A lone tryptophan, set in a helix beside a β-strand, is the landmark of this site on a flavodoxin family protein. The binder is a nanobody (VHH). All structures and binding outcomes here are computed predictions, not measurements.

Target sequence: MKTVIILGSSNSSGHTKLLTDSIIRKANHPIDVINLNDYQINYFDYEHKNKNDDFLKIINKIVHDYDTFLFATPVYWYAMSGIMKVFFDRLTDIITIKKDLGKKLRGKNMAVATSSTGDHLNELFWLPFSKTAYYLGMDFLGGVHTLQNKKDDEDIEKILKLLNIPNLIESELLK

Starting nanobody: QVQLQESGGGLVQAGGSLRLSCAASGNNAFPAIMGWYRQAPGKEREFVAAIRFNGRTNYADSVKGRFTISRDNAKNTVYLQMNSLKPEDTAVYYCASIRLDYWGQGTQVTVSS

Predicted structure:
């Protein structure tokens, strides 16, 4: 199984990028990164005037090359980052004008890693991810929240567990 | 820390029913895949049932058709409905977060003949 991190941070030198680097360094196999800041992804538009920007290029790559997607985002105002939210809004394109790409997400895995300075995160943060995974036919594996001011070795190990655990549909369940 | 708390165990006659509950709480992870394991005295812990966030389930062969796992995502609680209980179902039942490896303290289920 191949994994990609989809990194959505407004600060390419920020703590979420550092978390991503630490996950990759500690992984026992290669994990690729798509940094959304490296691409031109415009706001969702009902007339699809932006359909030729980088959004569909990213989607085409990830549905063909990977089985598991780790969304990495800071917590901004109790939610995912703005650039991550733009990416999520643009998923409307793959259920309307590019339905064939959207269908290729079925059966793939989604996980979330998030970071913030405070520990006030609650279950509502995860809801946009879990409901989007459900709607697209993806399997939501869960998420881990890390604190920027603390050692995160245990949190990184839990993130790696999310990414390496076999799919439960195969009827073998792990402890 | 994610914490898992089981409840609903007890003593029941063979053929009877029990419903176990597992409430998840905590602030540093979201355990989307939850399950039940059991351990009888002198035996290894064994898988019983699991449920994914989307409601898809898996069961051990020994409990299929008798046990039903379900979840209430609004309450962050997982349930195990155990029907047609047999003496061999006697065990300590543990709630677990399958991908994140969190475990509850266990609840005793005893089925008398």
């Amino acid at each position: 199984m191949k994994t990609v991190i989809i990194l959505g941070s407004s600060n390419s030198s920020g703590h979420t990028k550092l978390l991503t680097d630490s996950i990759i360094r500690k992984a026992n196999h290669p994990i690729d990164v798509i940094n959304l800041n490296d691409y031109q992804i415009n706001y969702f538009d009902y007339e699809h005037k932006n359909k030729n920007d980088d959004f569909l290029k990213i989607i085409n790559k990830i549905v063909h090359d990977y089985d598991t997607f780790l969304f990495a985002t800071p917590v901004y105002w109790y939610a995912m980052s703005g650039i991550m939210k733009v990416f999520f809004d643009r998923l409307t394109d793959i259920i309307t004008i590019k339905k064939d790409l959207g269908k290729k997400l079925r059966g793939k895995n989604m996980a979330v890693a998030t970071s913030s300075t405070g520990d006030h995160l609650n279950e509502l943060f995860w809801l946009p991810f879990s409901k989007t995974a459900y709607y697209l036919g993806m399997d939501f594996l869960g998420g881990v929240h890390t604190l920027q001011n603390k050692k995160d070795d245990e949190d990184i190990e839990k993130i790696l567990k999310l990414l390496n655990i076999p799919n439960l549909i195969e009827s073998e369940l792990l402890k | 820390q994610v914490q898992l708390q089981e409840s609903g165990g007890g003593l029941v006659q063979a053929g009877g029913s029990l419903r176990l509950s597992c409430a998840a709480s905590g602030n540093n992870a979201f355990p989307a895949i939850m399950g039940w394991y059991r351990q009888a005295p002198g035996k290894e812990r064994e898988f019983v049932a699991a449920i994914r966030f989307n409601g898809r389930t898996n069961y051990a062969d020994s409990v299929k058709g008798r046990f039903t796992i379900s979840r209430d995502n609004a309450k962050n609680t997982v349930y195990l409905q155990m029907n047609s209980l047999k003496p061999e179902d006697t065990a300590v039942y543990y709630c677990a977060s399958i991908r994140l490896d969190y475990w509850g303290q266990g609840t005793q289920v005893t089925v008398s003949s």

Numbering runs sequentially along each chain, with no antibody scheme. Substitutions are always in the binder, and residues numbered above 113 are always the target's.

Initially, the binder's CDR1 pairs with the strand at Gly143 and His145 and lays Phe30 against that tryptophan, Trp126. CDR2 meets Ser130, Tyr134 and Asp139, while CDR3 lies along the helix bearing Lys158 to Ile165. Each mutant is built on and compared with the baseline, the best design so far, which changes only where stated.

## Mutant 1

Predicted affinity falls with R52M/Y102K. In the baseline, Arg52 in CDR2 forms a salt bridge with Asp139, and Tyr102 in CDR3 rests on Lys158. The mutant cannot be placed reliably, but losing a charge pair and bringing lysine near lysine are both plausible costs.

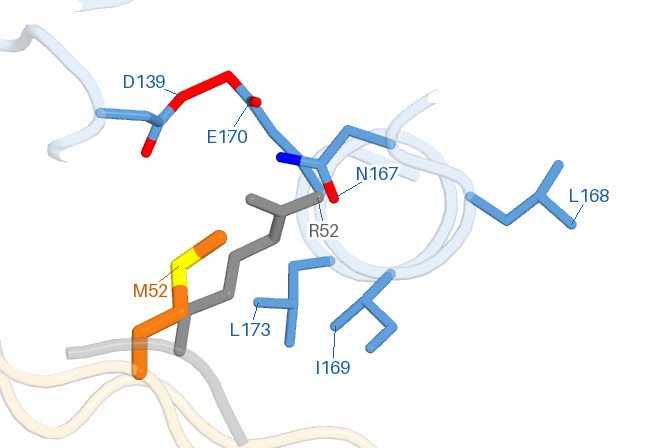
R52M is shown near Asp139 and Ile169, with the old side chain gray, the new one orange and target residues blue. The close-ups each come from a single predicted structure, whose polar contacts are dashed; the discussion ignores those that don't recur across predictions.

## Mutant 2

A32E/I98L/D101T is predicted to diminish binding. Ala32 in CDR1 sits against Phe140 and Leu141; in CDR3, Ile98 grazes Leu174 and Asp101 pairs with Lys161. The new pose is uncertain, though glutamate may suit those nonpolar neighbors poorly, and threonine cannot form a salt bridge.

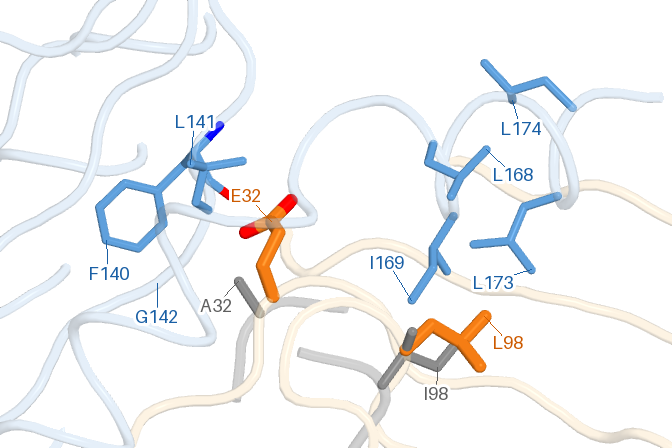
A32E and I98L appear with target Phe140, Leu141 and Leu174.

## Mutant 3

With A29D/A32G, both in CDR1, predicted affinity rises sharply. Where Ala29 only brushes the strand, Asp29 hydrogen-bonds to the His145 backbone and forms a salt bridge with Lys158. Gly32 gives up most of alanine's packing. Binder Phe53 gains Phe140, while Asn54 and Tyr102 stop packing on Tyr134 and Lys158, respectively. The aspartate's bonds offer a likely explanation, but glycine may also help the loop settle. This becomes the baseline.

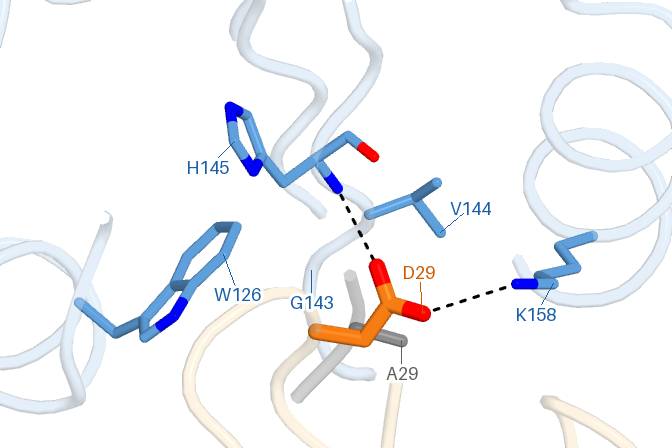
A29D is shown beside target His145 and Lys158.

## Mutant 4

R52L/Y102D is predicted to destabilize the complex severely. It removes the Arg52 salt bridge to Asp139 and replaces Tyr102, which now hydrogen-bonds to Lys158. Aspartate could in principle pair with that lysine, but no dependable pose emerges to show it.

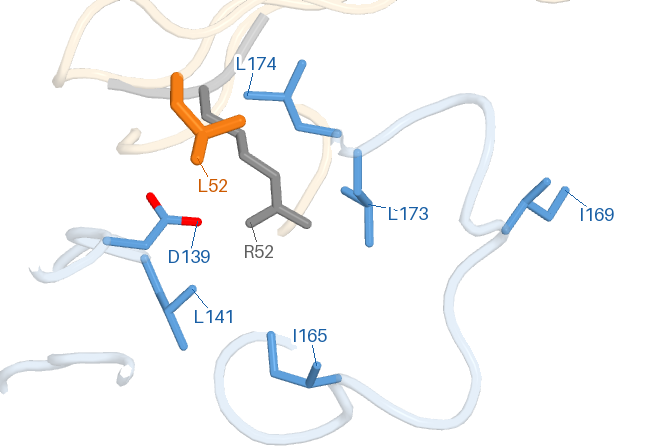
R52L appears with target Asp139, Leu141 and Ile165.

## Mutant 5

Predicted affinity falls steeply for F30L/I33R. In the baseline's CDR1, Phe30 lies against Trp126 and Phe140, and Ile33 against Ile165. The mutant's placement is unresolved; losing an aromatic ring and putting a charge against nonpolar surface could each contribute.

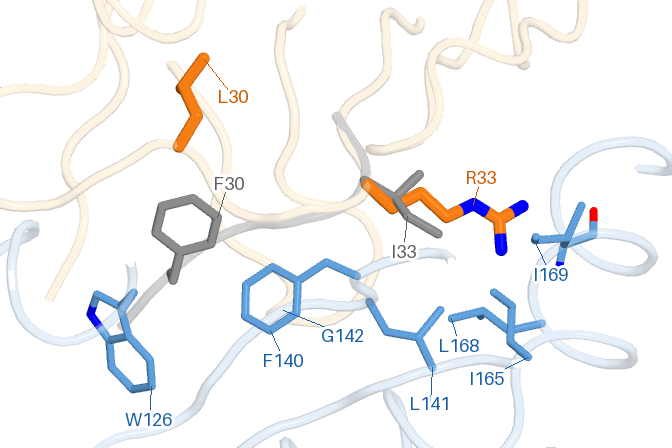
F30L/I33R is laid onto the earlier design's pose, near target Trp126, Phe140 and Ile165.

## Mutant 6

N27M/F30Y/R99I is predicted to boost binding greatly. In CDR3, Ile99 trades arginine's hydrogen bonds to the Leu162 and Ile165 backbones for broader packing that adds Lys161 and Leu173, which seems to suit this largely aliphatic surface. In CDR1, Met27 shifts contact from Leu121 and Asn122 to Asn122 and Glu123, and its backbone bonds to Trp126. Tyr30 keeps phenylalanine's contacts, while binder Asn28 loses its backbone bond to His145. No substitution can be credited alone, and all three enter the baseline.

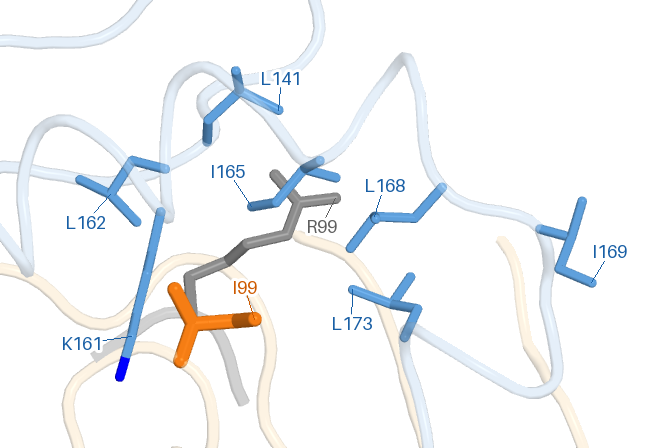
R99I is shown among target Lys161, Leu162, Ile165 and Leu173.

## Mutant 7

I33Y/F53Y/L100D brings a large fall in predicted affinity. Tyr33 reaches Ile165 and Leu168 as well as Leu173, and Tyr53 in CDR2 adds a hydrogen bond to Ser130. In CDR3, however, Asp100 nearly loses leucine's hold on Lys158 and Leu162. That loss may outweigh the gains, or the larger tyrosines may fit poorly.

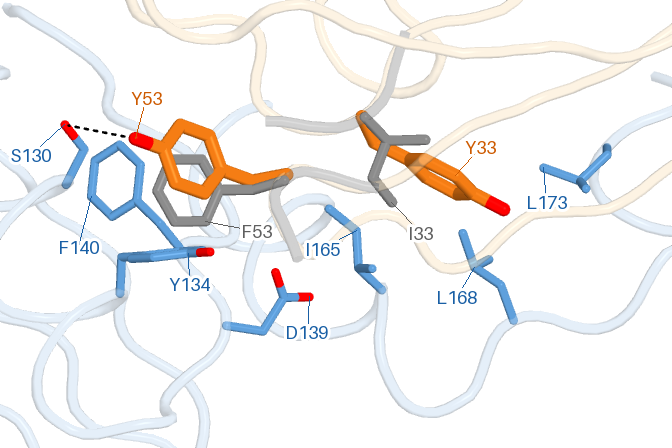
F53Y and I33Y appear with target Ser130, Tyr134, Ile165 and Leu173.

## Mutant 8

D29E/I33E is predicted to diminish binding markedly. Glu29 keeps the Lys158 salt bridge but loses the His145 backbone bond and approaches the like-charged Asp155. Glu33 leaves Leu173 and only skims Leu141. Excess length at 29 and a charge at 33 are both reasonable suspects.

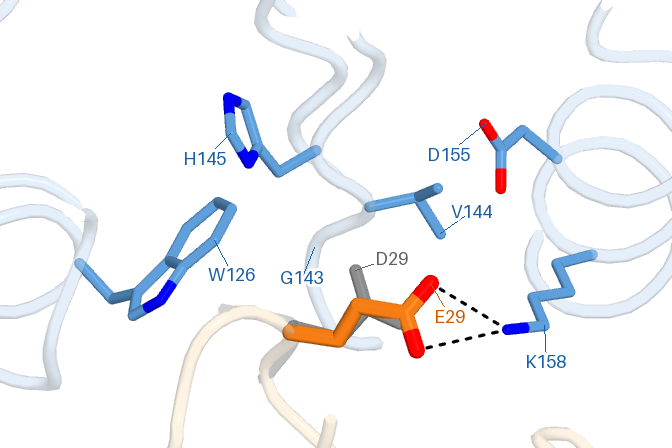
D29E is shown with target His145, Asp155 and Lys158.

## Mutant 9

For Y30W/F53T, predicted affinity falls a long way. Trp30 retains tyrosine's contacts and adds Leu127 and Gly142. Thr53 stays on Phe140 and bonds to its backbone, but no longer reaches Ser130 or Tyr134. The missing ring at 53 is the more visible cost, although tryptophan's bulk may also matter.

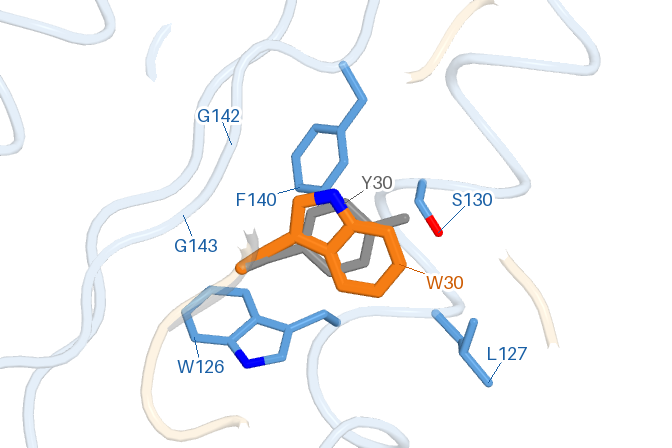
Y30W appears against target Trp126, Leu127 and Phe140.

## Mutant 10

D29S/Y30R is predicted to destabilize the complex greatly. Serine cannot reproduce the Asp29 salt bridge to Lys158, and arginine replaces the ring that lies on Trp126 and Phe140 with a flexible cation. Without a trustworthy pose, these remain chemical inferences.

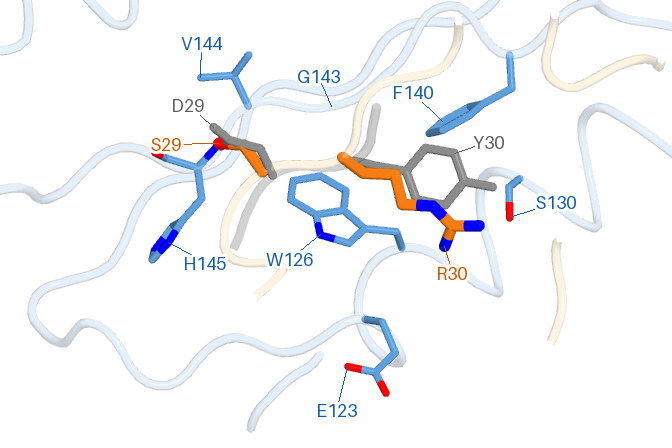
D29S/Y30R is shown near target Trp126, Phe140 and His145.

## Mutant 11

Predicted affinity falls sharply with Y30V/G32A/L100T. Val30 still touches Trp126 and Phe140, and Ala32 regains Leu141, but Thr100 hardly reaches leucine's partners, Lys158 and Leu162. In CDR2, Arg52 loses its Asp139 salt bridge and Phe53 leaves Tyr134, suggesting that the substitutions shift how the nanobody sits.

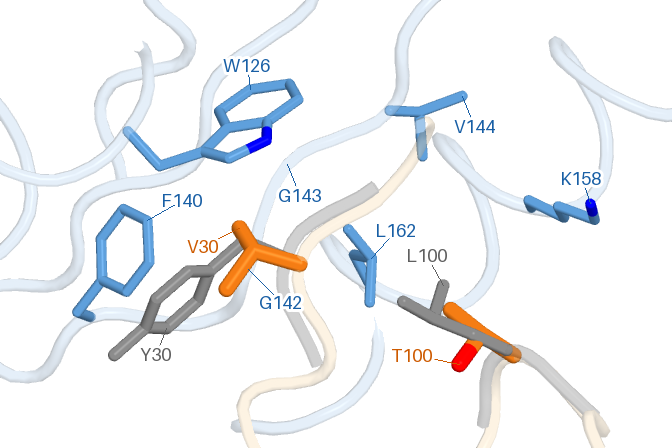
Y30V and L100T appear with target Trp126, Phe140, Lys158 and Leu162.

## Mutant 12

D29S/Y30S/N54D is predicted to diminish binding severely. Ser29 loses the bonds to His145 and Lys158. Ser30 keeps the backbone pairing with Gly143 but offers Trp126 and Phe140 much less surface. In CDR2, Asp54 exchanges a backbone bond to Asp139 for likely charge repulsion. A new salt bridge from binder Arg56 to Asp139 apparently cannot compensate.

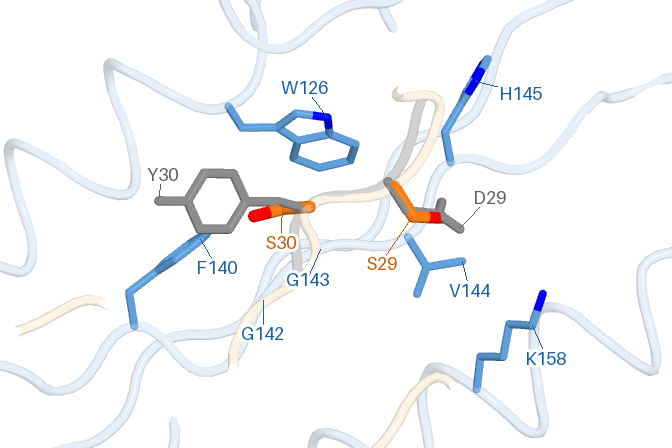
Y30S and D29S are shown with target Trp126, Gly143 and His145.

## Mutant 13

N28H/N58K leaves predicted affinity about level, and neither substitution is kept. His28 in CDR1 retains a hydrogen bond to Asp119 and adds bonds and packing with His145. Lys58 in CDR2 moves from Glu170 and Leu174 to Leu173 and the Leu168 backbone. Binder Asp29 and Tyr102 lose their bonds to Lys158, so gains and losses may cancel.

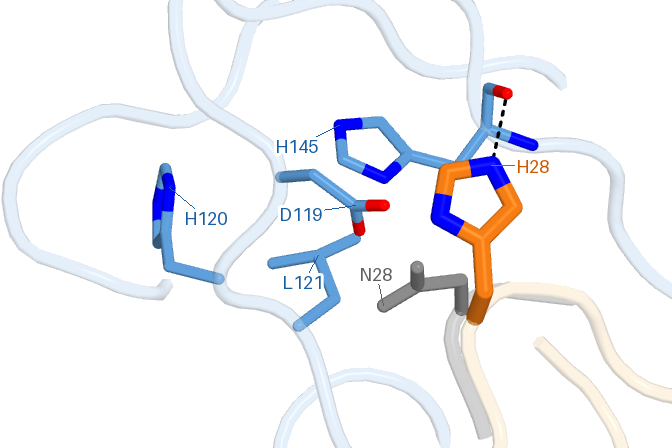
N28H appears beside target Asp119 and His145.

## Mutant 14

Predicted binding is essentially unchanged by N54R/N58I/I99M, so the baseline stands. Arg54 trades a bond to Asp139 for bonds to the Tyr134 and Met138 backbones. Ile58 still lies on Glu170 and Leu174 without asparagine's hydrogen bond, and Met99 keeps isoleucine's partners except Leu162. These positions seem to allow some latitude.

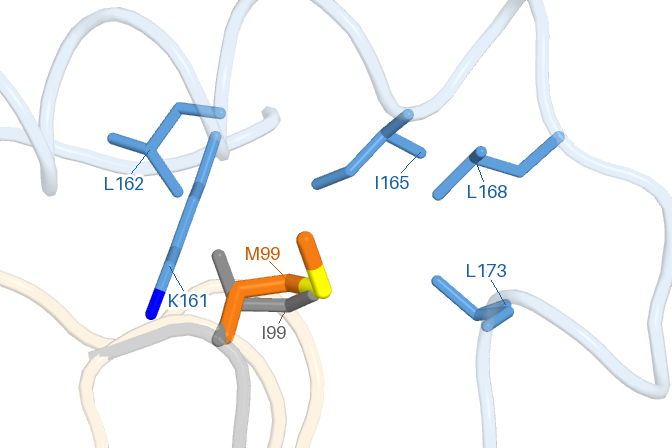
I99M is shown with target Lys161, Ile165 and Leu173.

## Mutant 15

I33L/I99L is predicted to stabilize the complex and becomes the baseline. Position 33 switches from Leu173 to Ile165, while Leu99 keeps Lys161 and Ile165 but releases Leu162 and Leu173. The binder's framework takes up Leu173, with Tyr37 bonding to its backbone and Phe47 packing against it, and Arg52 gains Ile165. Since leucine and isoleucine differ only in branching, better shape fit is the likely cause.

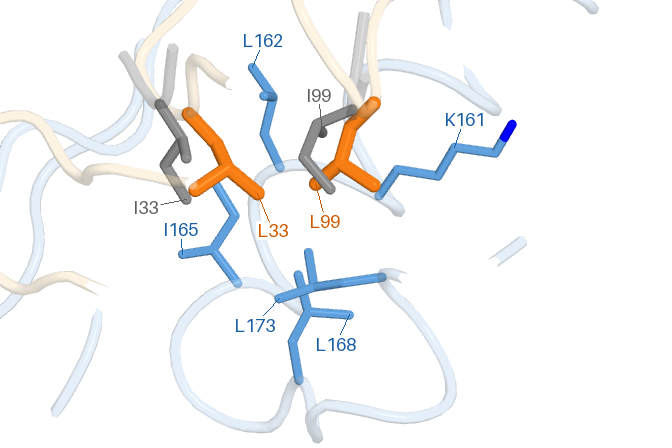
I33L/I99L appears with target Lys161, Ile165 and Leu173.

## Mutant 16

With D29T/F53N/I98L, predicted affinity falls heavily. Thr29 loses the His145 backbone bond, which is aspartate's remaining contact in this baseline. Asn53 keeps Phe140 but gives up Ser130, Tyr134 and Asp139. Position 98 only grazes Leu173 either way, so the other two substitutions are the likelier causes.

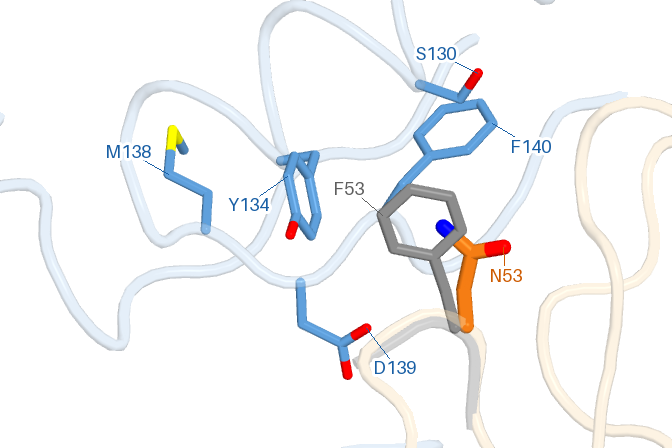
F53N is shown near target Ser130, Tyr134 and Phe140.

## Mutant 17

A50R/L100R is predicted to diminish binding. Arg50 in CDR2 keeps alanine's contact with Leu173 and bonds to the Leu173 and Lys175 backbones, but binder Tyr37 and Phe47 lose their hold on Leu173. Arg100 abandons Lys158 and Leu162, perhaps repelled by the lysine. The new hydrogen bonds seem a poor exchange for that packing.

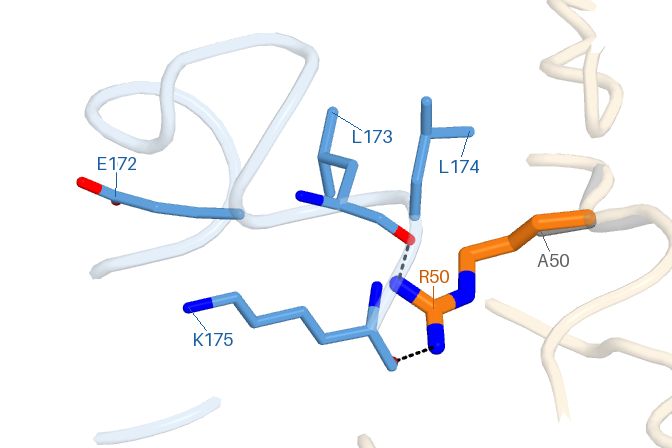
A50R appears beside target Leu173, Leu174 and Lys175.

## Mutant 18

Predicted affinity falls for R52L/N54D/L99P. Leu52 gives up Ile165 and the Asp139 salt bridge to touch Ile169. Asp54 keeps asparagine's contacts but brings a negative charge next to Asp139. Pro99 retains Lys161 and Ile165 and adds Leu168. Poorer electrostatics around Asp139 may be responsible, though proline could also constrain CDR3.

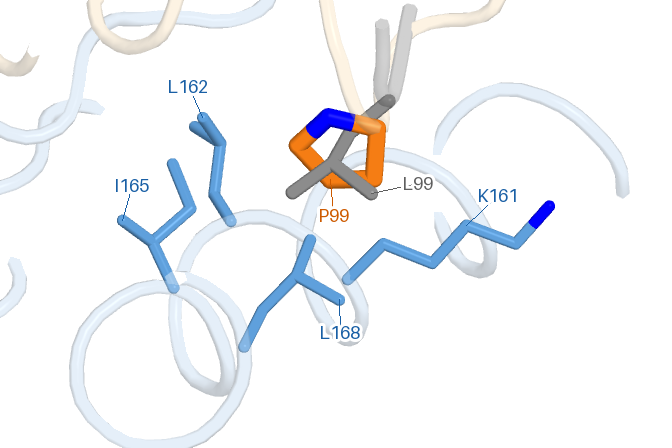
L99P is shown with target Lys161, Ile165 and Leu168.

## The resulting design

Mutant 15 is the best overall. It carries N27M/A29D/F30Y/A32G/I33L/R99L, with a confidently modelled interface and predicted binding far above that of the starting nanobody.

Final sequence: QVQLQESGGGLVQAGGSLRLSCAASGMNDYPGLMGWYRQAPGKEREFVAAIRFNGRTNYADSVKGRFTISRDNAKNTVYLQMNSLKPEDTAVYYCASILLDYWGQGTQVTVSS

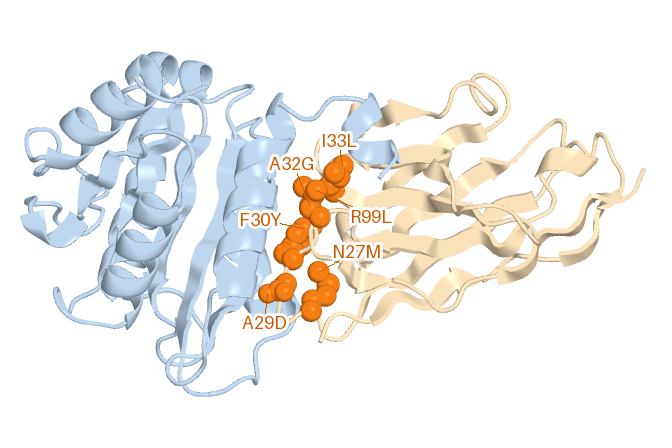
The whole final complex shows the target in pale blue and the binder in pale orange, with side chains that differ from the start as orange spheres.

## What the target wants

Every mutant combines substitutions, so preferences at single positions are inferred. In CDR1, the predictions favor tyrosine or phenylalanine at 30, covering Trp126 and Phe140 while the backbone pairs with Gly143. They favor aspartate at 29, whose bond to the His145 backbone persists after its Lys158 salt bridge is gone. Met27 and Gly32 each accompany a large gain.

In CDR2, the favored residues are phenylalanine at 53, spanning Ser130, Tyr134 and Phe140, and arginine at 52, opposite Asp139. Along the helix from Lys158 to Ile165, the predictions favor leucines at binder positions 33, 99 and 100, with framework Tyr37 and Phe47 holding Leu173. Binder positions 28 and 58 appear more permissive.

The predictions argue against charge or an aromatic ring at 33, polar or charged residues at 100, an acid at 54, and small replacements for the rings at 30 and 53. Extra hydrogen bonds repeatedly fail to rescue mutants that surrender packing, so what this site appears to favor most is close nonpolar fit supported by a few well-placed polar groups.